# A nanobody on the helical face of XisI

The nanobody covers a largely helical patch of XisI from Cyanophyceae, formed by the N-terminal helix, a later helix and nearby loops. Nonpolar side chains lie among glutamates and lysines across this surface. All structures and binding effects here are model predictions, not experimental findings.

Target sequence: MERLEYYRECIQKLLMEYSQGKTIDGEIDIEIIFDTQRDRYLLVNLGWNEHRRIYNCILHLEIKNGQIWIQRNQTDIKIAEKLVEIGIPKQDIILGLQPVYVREDTGFGVA

Starting nanobody: QVQLVESGGGLVQAGGSLRLSCAASGYTSSIFLYGWFRQAPGKEREGVAAMPDSSGATLYADSVKGRFTISRDKGKNTVYLQMDSLKPEDTATYYCAALTLGPGISLNYQWGQGTQVTVSS

The two are predicted to dock like this:
Amino acid sequence: MERLEYYRECIQKLLMEYSQGKTIDGEIDIEIIFDTQRDRYLLVNLGWNEHRRIYNCILHLEIKNGQIWIQRNQTDIKIAEKLVEIGIPKQDIILGLQPVYVREDTGFGVA
Amino acid sequence: QVQLVESGGGLVQAGGSLRLSCAASGYTSSIFLYGWFRQAPGKEREGVAAMPDSSGATLYADSVKGRFTISRDKGKNTVYLQMDSLKPEDTATYYCAALTLGPGISLNYQWGQGTQVTVSS
């Protein structure tokens, strides 16, 4: 319970910091989507590059069963390592884009 | 810059209590997390407790959960570690830490000088 609120606070702060380091062009924005009731935390690029629609999830983290899932990371930031640096145990960090048998070899959680 | 000064350490018998204090000064607005760490002779420094600057949420190492409490007085920029039911294995130098968050999700620790806690059997 208290651990989960620590996780929520940390995720929101890290993702907010990432979004603040990006210049928001009048044609392309970073949409910040935090749902603390369902524990879904996303950053999405959206807008236009001349004639091309831009809609791209950059980061998607979520909390399920007391564990932080990294579902998408299109940045050069090693988010899992950052979570460890702030005290979150590796077993509570799930590399969600990897199938279960791959996760067994990562040192992070399996779920 | 952030400066951290710990106090409140000392010698105490097993089962006893101590309260550590950590006064923060300087550019404290950059602080993301406060933490307490400890290091016993010949061992690696380990995390004990942490809390965000913005709320009362807390994280504890399993070895101290239920016995130690981190808290802070935001008005005085002071972080506390209340240590109850102390055991000889809690003997260590205790460090206050502040973790700052910068561009590109850069994380940097600032450390105090440490305060000794010795728990006799």
């Amino acid at each position: 319970m208290e651990r989960l609120e620590y996780y929520r606070e940390c995720i929101q702060k890290l993702l907010m910091e990432y979004s603040q380091g990006k210049t928001i062009d009048g044609e392309i924005d970073i949409e910040i989507i935090f749902d603390t009731q369902r524990d879904r935390y996303l950053l999405v690029n959206l807008g236009w590059n001349e004639h091309r629609r831009i809609y791209n999830c950059i980061l998607h983290l979520e909390i399920k069963n007391g564990q932080i899932w990294i579902q998408r990371n299109q940045t050069d930031i090693k988010i899992a390592e950052k979570l460890v640096e702030i005290g979150i145990p590796k077993q509570d960090i799930i590399l969600g884009l990897q199938p279960v048998y791959v996760r067994e070899d990562t040192g992070f959680g399996v779920a | 810059q952030v400066q951290l000064v710990e106090s409140g350490g000392g010698l105490v018998q097993a089962g006893g209590s101590l309260r550590l204090s950590c006064a923060a000064s300087g550019y404290t607005s950059s602080i993301f997390l406060y933490g307490w760490f400890r290091q016993a002779p010949g061992k690696e420094r380990e995390g004990v407790a942490a809390m965000p600057d913005s709320s009362g949420a807390t994280l504890y190492a399993d070895s101290v959960k239920g016995r130690f409490t981190i808290s802070r007085d935001k008005g005085k920029n002071t972080v506390y570690l209340q240590m109850d039911s102390l055991k000889p294995e809690d003997t260590a130098t205790y460090y206050c830490a502040a973790l700052t968050l910068g561009p590109g999700i850069s994380l940097n620790y600032q450390w105090g000088q440490g305060t000794q806690v010795t728990v006799s059997s």

Numbering is sequential along each chain rather than by an antibody scheme. Each design is built from and compared with the working design, the best one so far.

## CDR1 and CDR3 between the helices

Owing to L101D/G104P, the complex is predicted to weaken greatly. In the starting design, binder Leu101 rests against target Leu14 and Glu17, while Gly104 skims Glu17 and Ile77. The variant has no reliable pose, but aspartate would put a negative charge beside a leucine and a glutamate, and proline would constrain the CDR3 backbone.

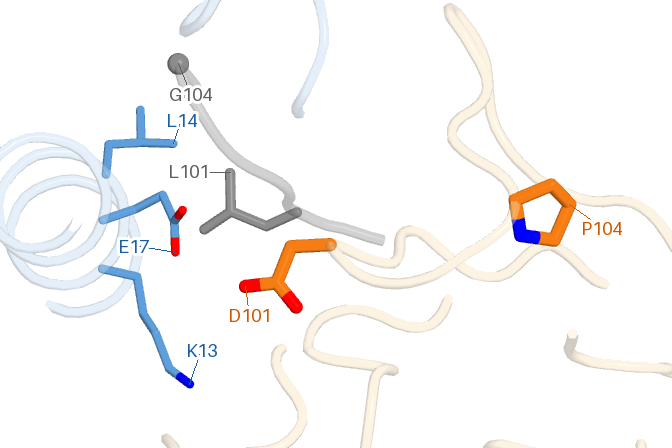
L101D/G104P overlaid on the earlier pose near target Lys13, Leu14 and Glu17, with old side chains gray, new ones orange and target residues blue. In every panel, a dashed line is a polar contact in that particular model; the text goes by what most predictions agree on, which may be fewer bonds.

For binding to the target, F32W/L33V/A57L is predicted to be harmful. Binder Phe32 covers target Cys10, Lys13 and Leu14; tryptophan gives up Leu14, gaining Ile86 and a hydrogen bond to Glu9. Binder Leu33 spans target Tyr6 and Ile86, whereas the shorter valine only grazes Tyr6. Leu57 keeps alanine's partners, but binder Ala50 loses Tyr6 and Leu59 trades Arg3 and Gly87 for Glu2. Looser packing around Tyr6 may outweigh the gains.

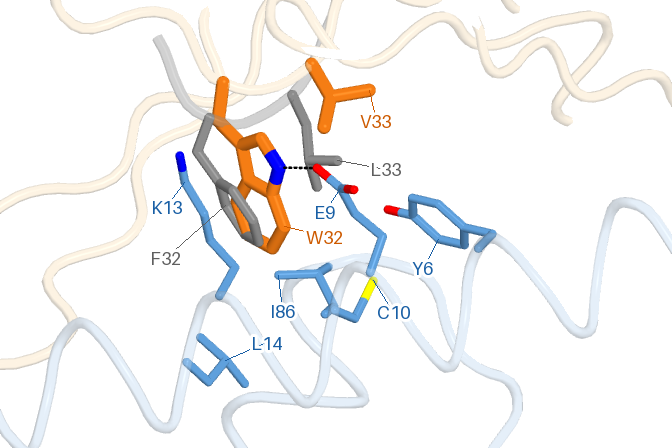
F32W/L33V with target Tyr6, Glu9, Cys10, Lys13, Leu14 and Ile86.

The F32Y/P103V/S106R variant's predicted affinity falls sharply, and its placement is uncertain. Binder Pro103 and Ser106 only brush target Glu17 and Lys82, respectively. Arginine could repel that lysine, while tyrosine at 32 brings a hydroxyl into a mostly nonpolar site.

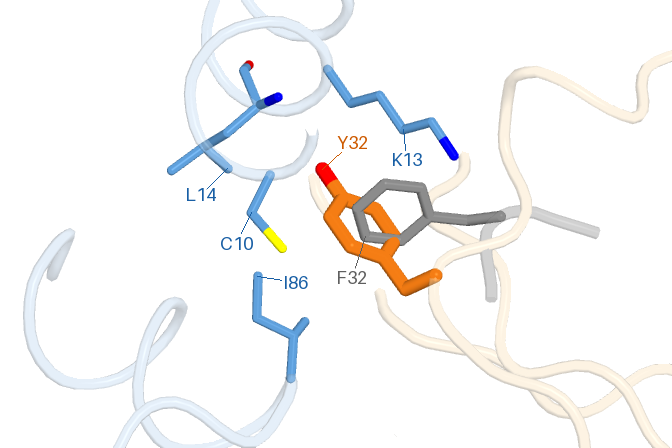
F32Y with target Cys10, Lys13, Leu14 and Ile86.

With F32L/T58P/I105G, the modelled complex becomes far weaker and has no dependable pose. Binder Ile105 sits among target Leu14, Tyr18, Ile77 and Lys82, with a backbone hydrogen bond to Lys82. Glycine would leave that pocket empty. The design also removes the ring at 32 and stiffens CDR2 at Thr58, so the cause may be shared.

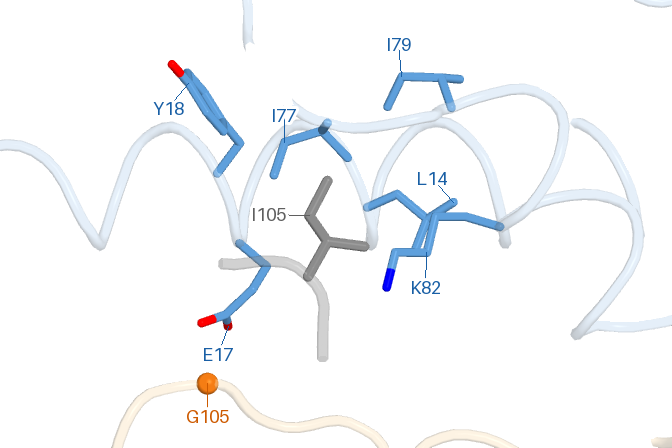
I105G overlaid on the earlier pose near target Leu14, Tyr18, Ile77 and Lys82.

For predicted binding, F32V/I105K is very damaging. No convincing pose emerges, but valine would cover less of the target than binder Phe32 does, and lysine at 105 would bring a positive charge into a largely hydrophobic pocket bordered by target Lys82.

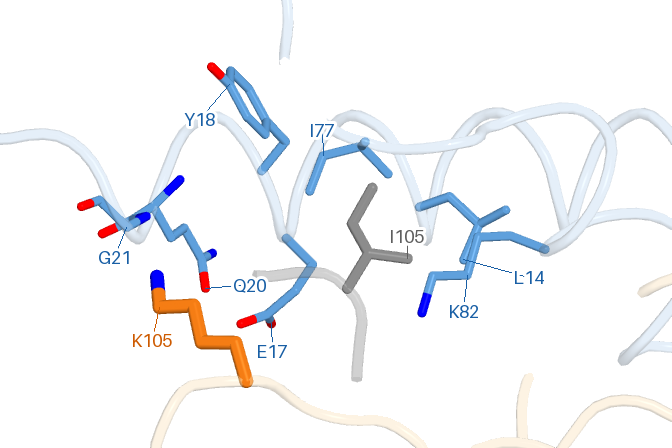
I105K overlaid on the earlier pose near target Leu14, Tyr18, Ile77 and Lys82.

## CDR2 and the flanks of CDR3

The S54Q/S55R variant's computed affinity drops steeply. Binder Ser54 hydrogen-bonds to target Glu9, with Ser55 close by. Gln54 makes only glancing contact with Glu9, and Arg55 finds no lasting partner despite its complementary charge. Binder Phe32 gains Ile86 and a backbone hydrogen bond to Lys13, apparently without compensating. A short hydroxyl side chain seems better matched to this glutamate.

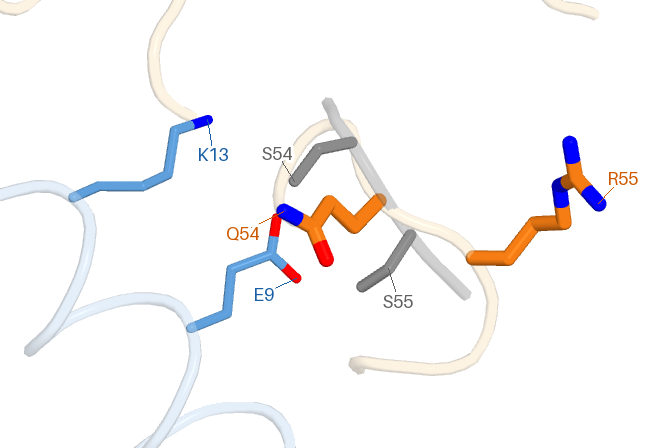
S54Q/S55R with target Glu9 and Lys13.

Owing to A57H/L99W/L101D, the complex is expected to weaken severely, and the binder cannot be placed with confidence. Larger rings replace binder Ala57, against target Glu5 and Tyr6, and Leu99, against Ile86. Both L101D designs fare badly, which makes aspartate near target Glu17 a suspect, though it is never tested alone.

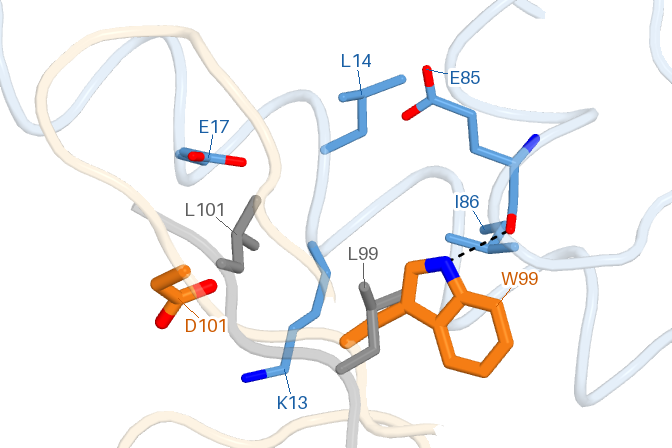
L101D/L99W with target Lys13, Leu14, Glu17, Glu85 and Ile86.

For binding, P103R/L107R is predicted to be highly detrimental. Binder Leu107 lies across target Lys82, Glu85 and Ile86. Arginines might seem suited to nearby Glu17 and Glu85, yet no settled pose results. Replacing a nonpolar cover with a charge next to Lys82 is a plausible cost.

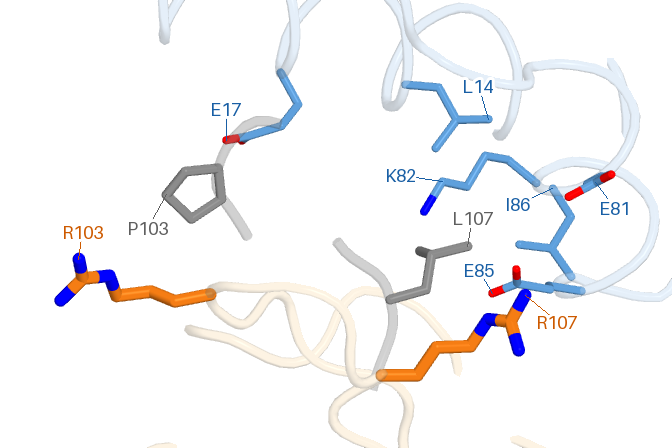
L107R/P103R overlaid on the earlier pose near target Glu17, Lys82, Glu85 and Ile86.

The L59I/P103L variant's predicted affinity is much lower. Binder Leu59 fits against target Arg3, Tyr6 and Gly87, and isoleucine branches closer to the backbone. Losing Pro103 may also loosen CDR3. With no trustworthy pose, the contacts do not explain so large an effect.

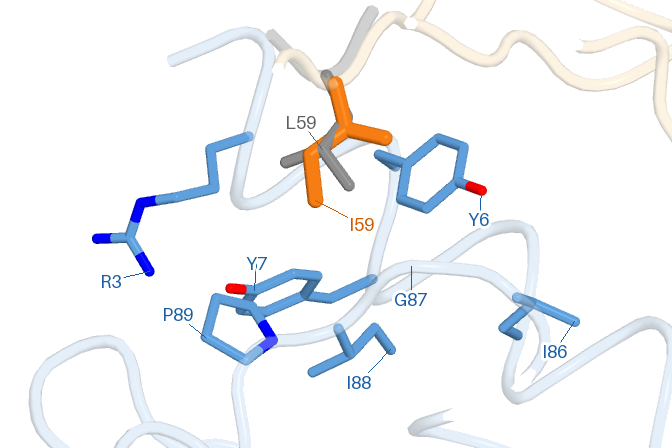
L59I with target Arg3, Tyr6, Tyr7 and Gly87.

With A57G/L99F/P103V, the modelled complex stays about as strong as before, and the substitutions are not kept. Binder Phe99 retains leucine's contact with target Ile86, Gly57 has only light contact, and Val103 has no persistent partner. Binder Thr58 gains a backbone hydrogen bond with target Glu2, while Ile105 loses its packing against Lys82. Valine is tolerated at 103 here, which shifts suspicion in the earlier P103V design toward F32Y or S106R.

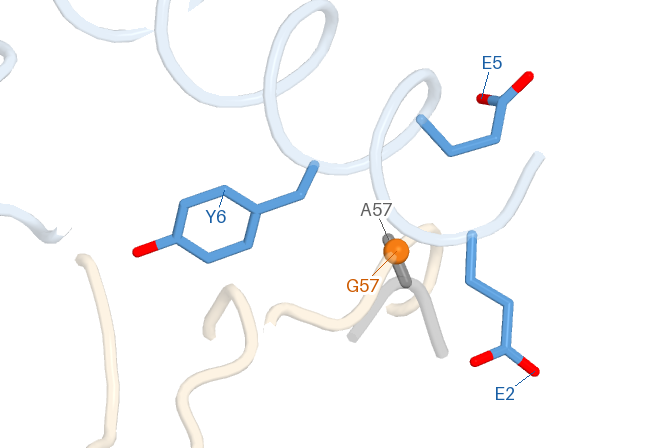
A57G with target Glu2, Glu5 and Tyr6.

## The pocket at Tyr18 and the CDR3 tip

For predicted binding, L33M/P103Y/I105L is strongly unfavorable, with no credible pose. Leucine matches binder Ile105 in size but branches differently, so it may fit poorly between target Tyr18 and Ile77. The flexible methionine at 33 or the bulky tyrosine at 103 could also be responsible.

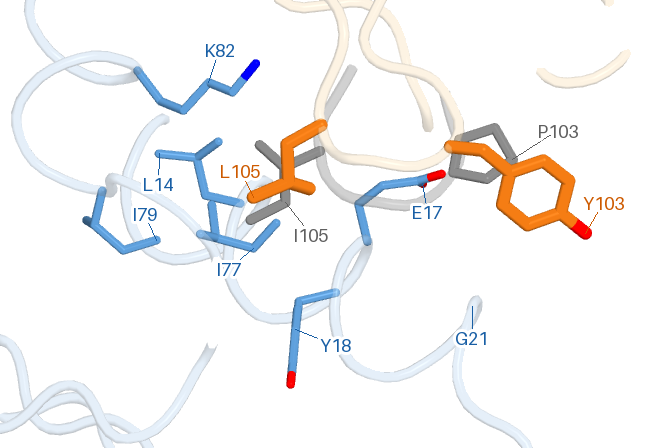
I105L/P103Y with target Glu17, Tyr18, Ile77 and Lys82.

The F32I/L59P/G102L variant's expected affinity decreases greatly, and its pose is unresolved. Isoleucine removes the ring that covers target Cys10, proline could distort the binder strand facing Tyr6, and leucine adds bulk where binder Gly102 passes Glu17. The starting design remains the working design.

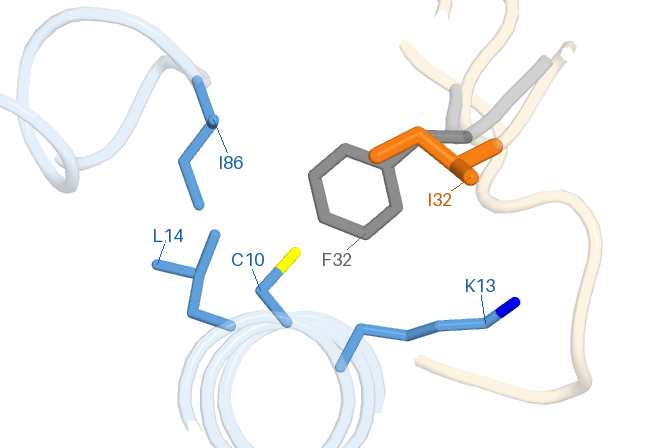
F32I overlaid on the earlier pose near target Cys10, Lys13, Leu14 and Ile86.

Owing to S55N/G104Y/Y109R, the complex is predicted to strengthen, and this becomes the working design. Where glycine offered little surface, binder Tyr104 reaches target Lys22. Arg109 preserves tyrosine's hydrogen bond to the backbone of target Glu85, while Asn55 loses serine's faint contact with Glu9. The added aromatic packing is a plausible source of the gain, though it is not isolated.

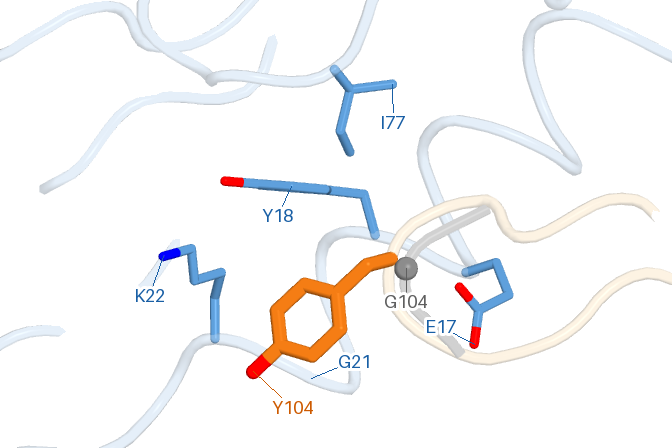
G104Y with target Glu17, Tyr18, Gly21, Lys22 and Ile77.

For binding to the target, L99F/P103I/Y104R is computed to be harmful. Binder Arg104 exchanges the Lys22 packing for a salt bridge with target Asp76, Ile103 makes a backbone hydrogen bond to Glu17, and Leu107 gains contact with Ile86. However, Phe99 slips off Ile86, Phe32 loses Cys10 and Leu14, and Arg109 loses its bond to Glu85. The new contacts seem to come at the expense of the central fit.

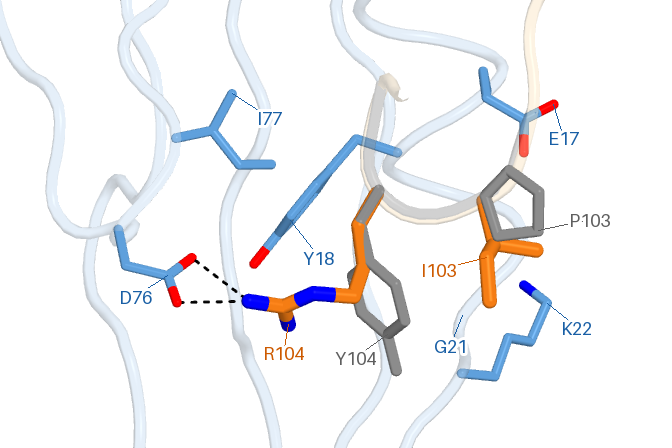
Y104R/P103I with target Glu17, Lys22, Asp76 and Ile77.

## Around Tyr6 and across the interface

The P52L/N55S variant's predicted affinity increases, making it the working design. Binder Leu52 keeps proline's contacts with target Tyr6 and Glu9 and extends to Cys10, while the restored Ser55 hydrogen-bonds to Glu9. Binder Leu101 gains target Lys13 and Leu107 gains Ile86, although Leu33 loses Tyr6, Ala57 loses Glu5 and Leu59 loses Gly87. Fuller nonpolar coverage and the serine bond may both contribute.

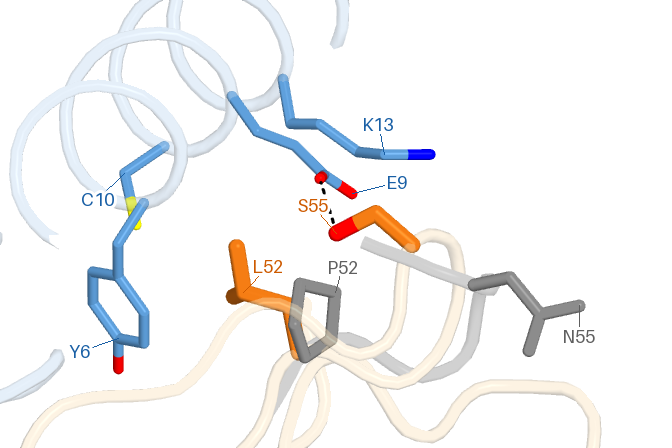
P52L/N55S with target Tyr6, Glu9, Cys10 and Lys13.

With G56K/L59Y/I105V, the complex is predicted to weaken. Binder Lys56 finds no stable partner, Tyr59 extends leucine's contacts to target Pro89, and Val105 stays in its pocket, exchanging Leu14 for Glu17. Binder Tyr60 and Asp62 gain polar bonds to target Arg3, but Leu33 loses Ile86, Leu52 loses Cys10 and Ser54 loses its bond to Glu9. CDR2 may be drawn toward the edge of the site.

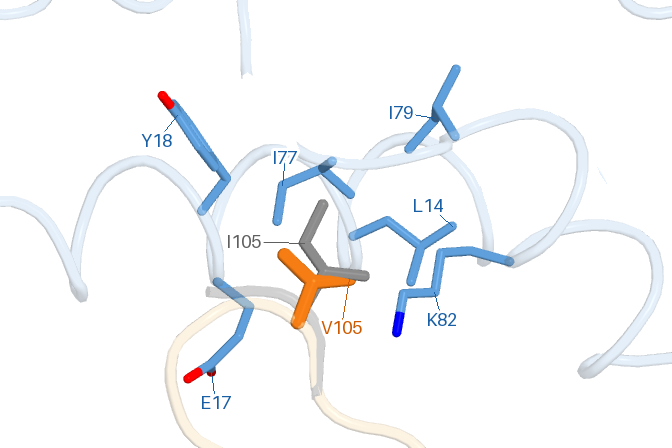
I105V with target Leu14, Glu17, Tyr18, Ile77 and Lys82.

For predicted binding, L33N/A50Y/I105V is beneficial, and it becomes the working design. Where leucine touched only target Ile86, binder Asn33 hydrogen-bonds to Tyr6 and the Ile86 backbone. Tyr50 extends alanine's Tyr6 contact to Ile86 and Gly87. Binder Asp62 gains a salt bridge with target Arg3, while Tyr104 loses contact with Gly21. Val105 has the same partners as in the previous design, so the difference probably lies elsewhere, plausibly in how Asn33 and Tyr50 bridge the two helices.

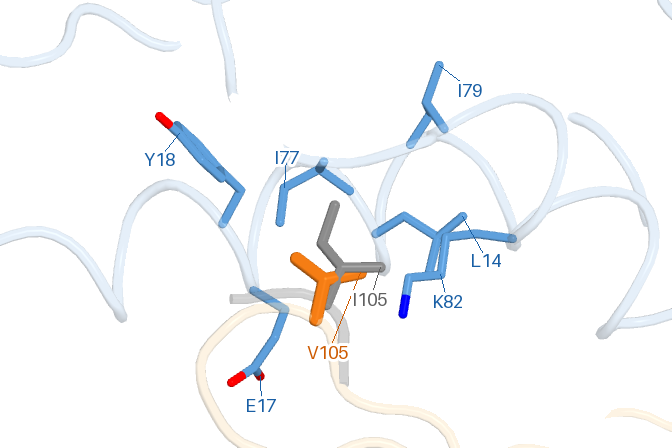
I105V with target Glu17, Tyr18, Ile77, Ile79 and Lys82.

The L52P/G102L/Y104W variant's modelled affinity falls a long way, leaving no reliable pose. Proline would give up binder Leu52's reach to target Cys10, but earlier working designs accommodate it. Added bulk near target Glu17, from leucine at 102 or tryptophan at 104, may matter more.

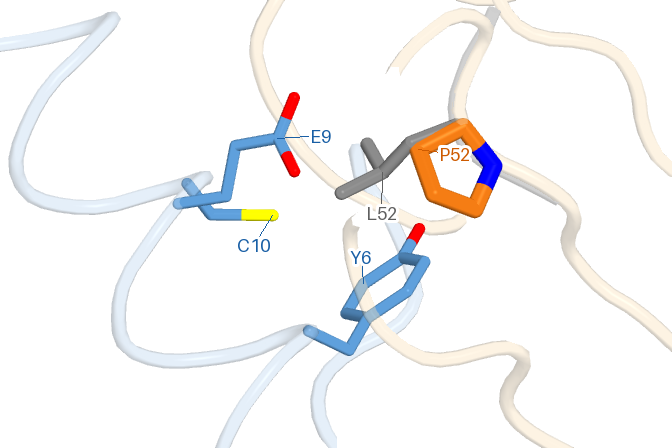
L52P overlaid on the earlier pose near target Tyr6, Glu9 and Cys10.

## The whole interface

The best design carries L33N/A50Y/P52L/G104Y/I105V/Y109R. It has a confidently modelled interface and is predicted to bind far better than the start.

Final nanobody: QVQLVESGGGLVQAGGSLRLSCAASGYTSSIFNYGWFRQAPGKEREGVAYMLDSSGATLYADSVKGRFTISRDKGKNTVYLQMDSLKPEDTATYYCAALTLGPYVSLNRQWGQGTQVTVSS

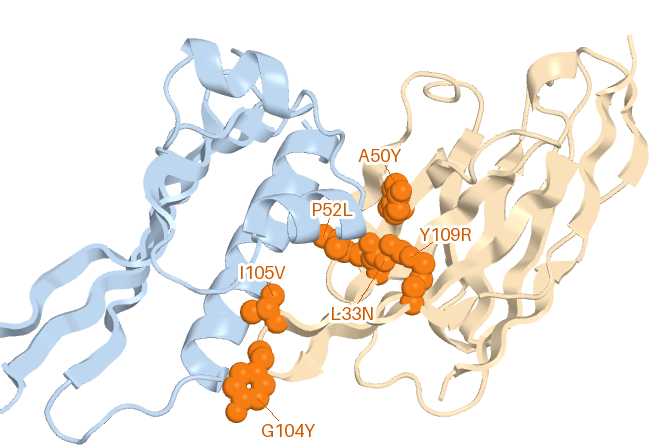
The final complex, with the target pale blue, the binder pale orange and side chains that differ from the start as orange spheres.

The predictions favor continuous nonpolar coverage of both target helices. Binder Phe32 covers target Cys10, Lys13 and Ile86, and every design that replaces it fares worse. Tyr50, Leu52 and Leu59 surround target Tyr6, while leucines at binder positions 99, 101 and 107 cover target Ile86, Leu14 and the Lys82 region. The pocket at target Tyr18 and Ile77 appears to suit a β-branched hydrophobic residue at 105, either isoleucine or valine. Tyrosine at 104 accompanies a gain, but its final contacts are light.

The favored polar groups are mostly short and closely placed: Asn33 for target Tyr6 and the Ile86 backbone, and Ser54 and Ser55 for Glu9. At the edges, binder Thr58 bonds to target Glu2, Asp62 pairs with Arg3, and Arg109 donates a hydrogen bond to the Glu85 backbone.

Because substitutions come in groups, the cautions are inferences. The predictions argue against charges at binder positions 101, 105 and 107, long side chains at 54 and 55, bulk at 102, and new prolines at 58, 59 or 104. They also disfavor gaining a peripheral salt bridge at the cost of central packing.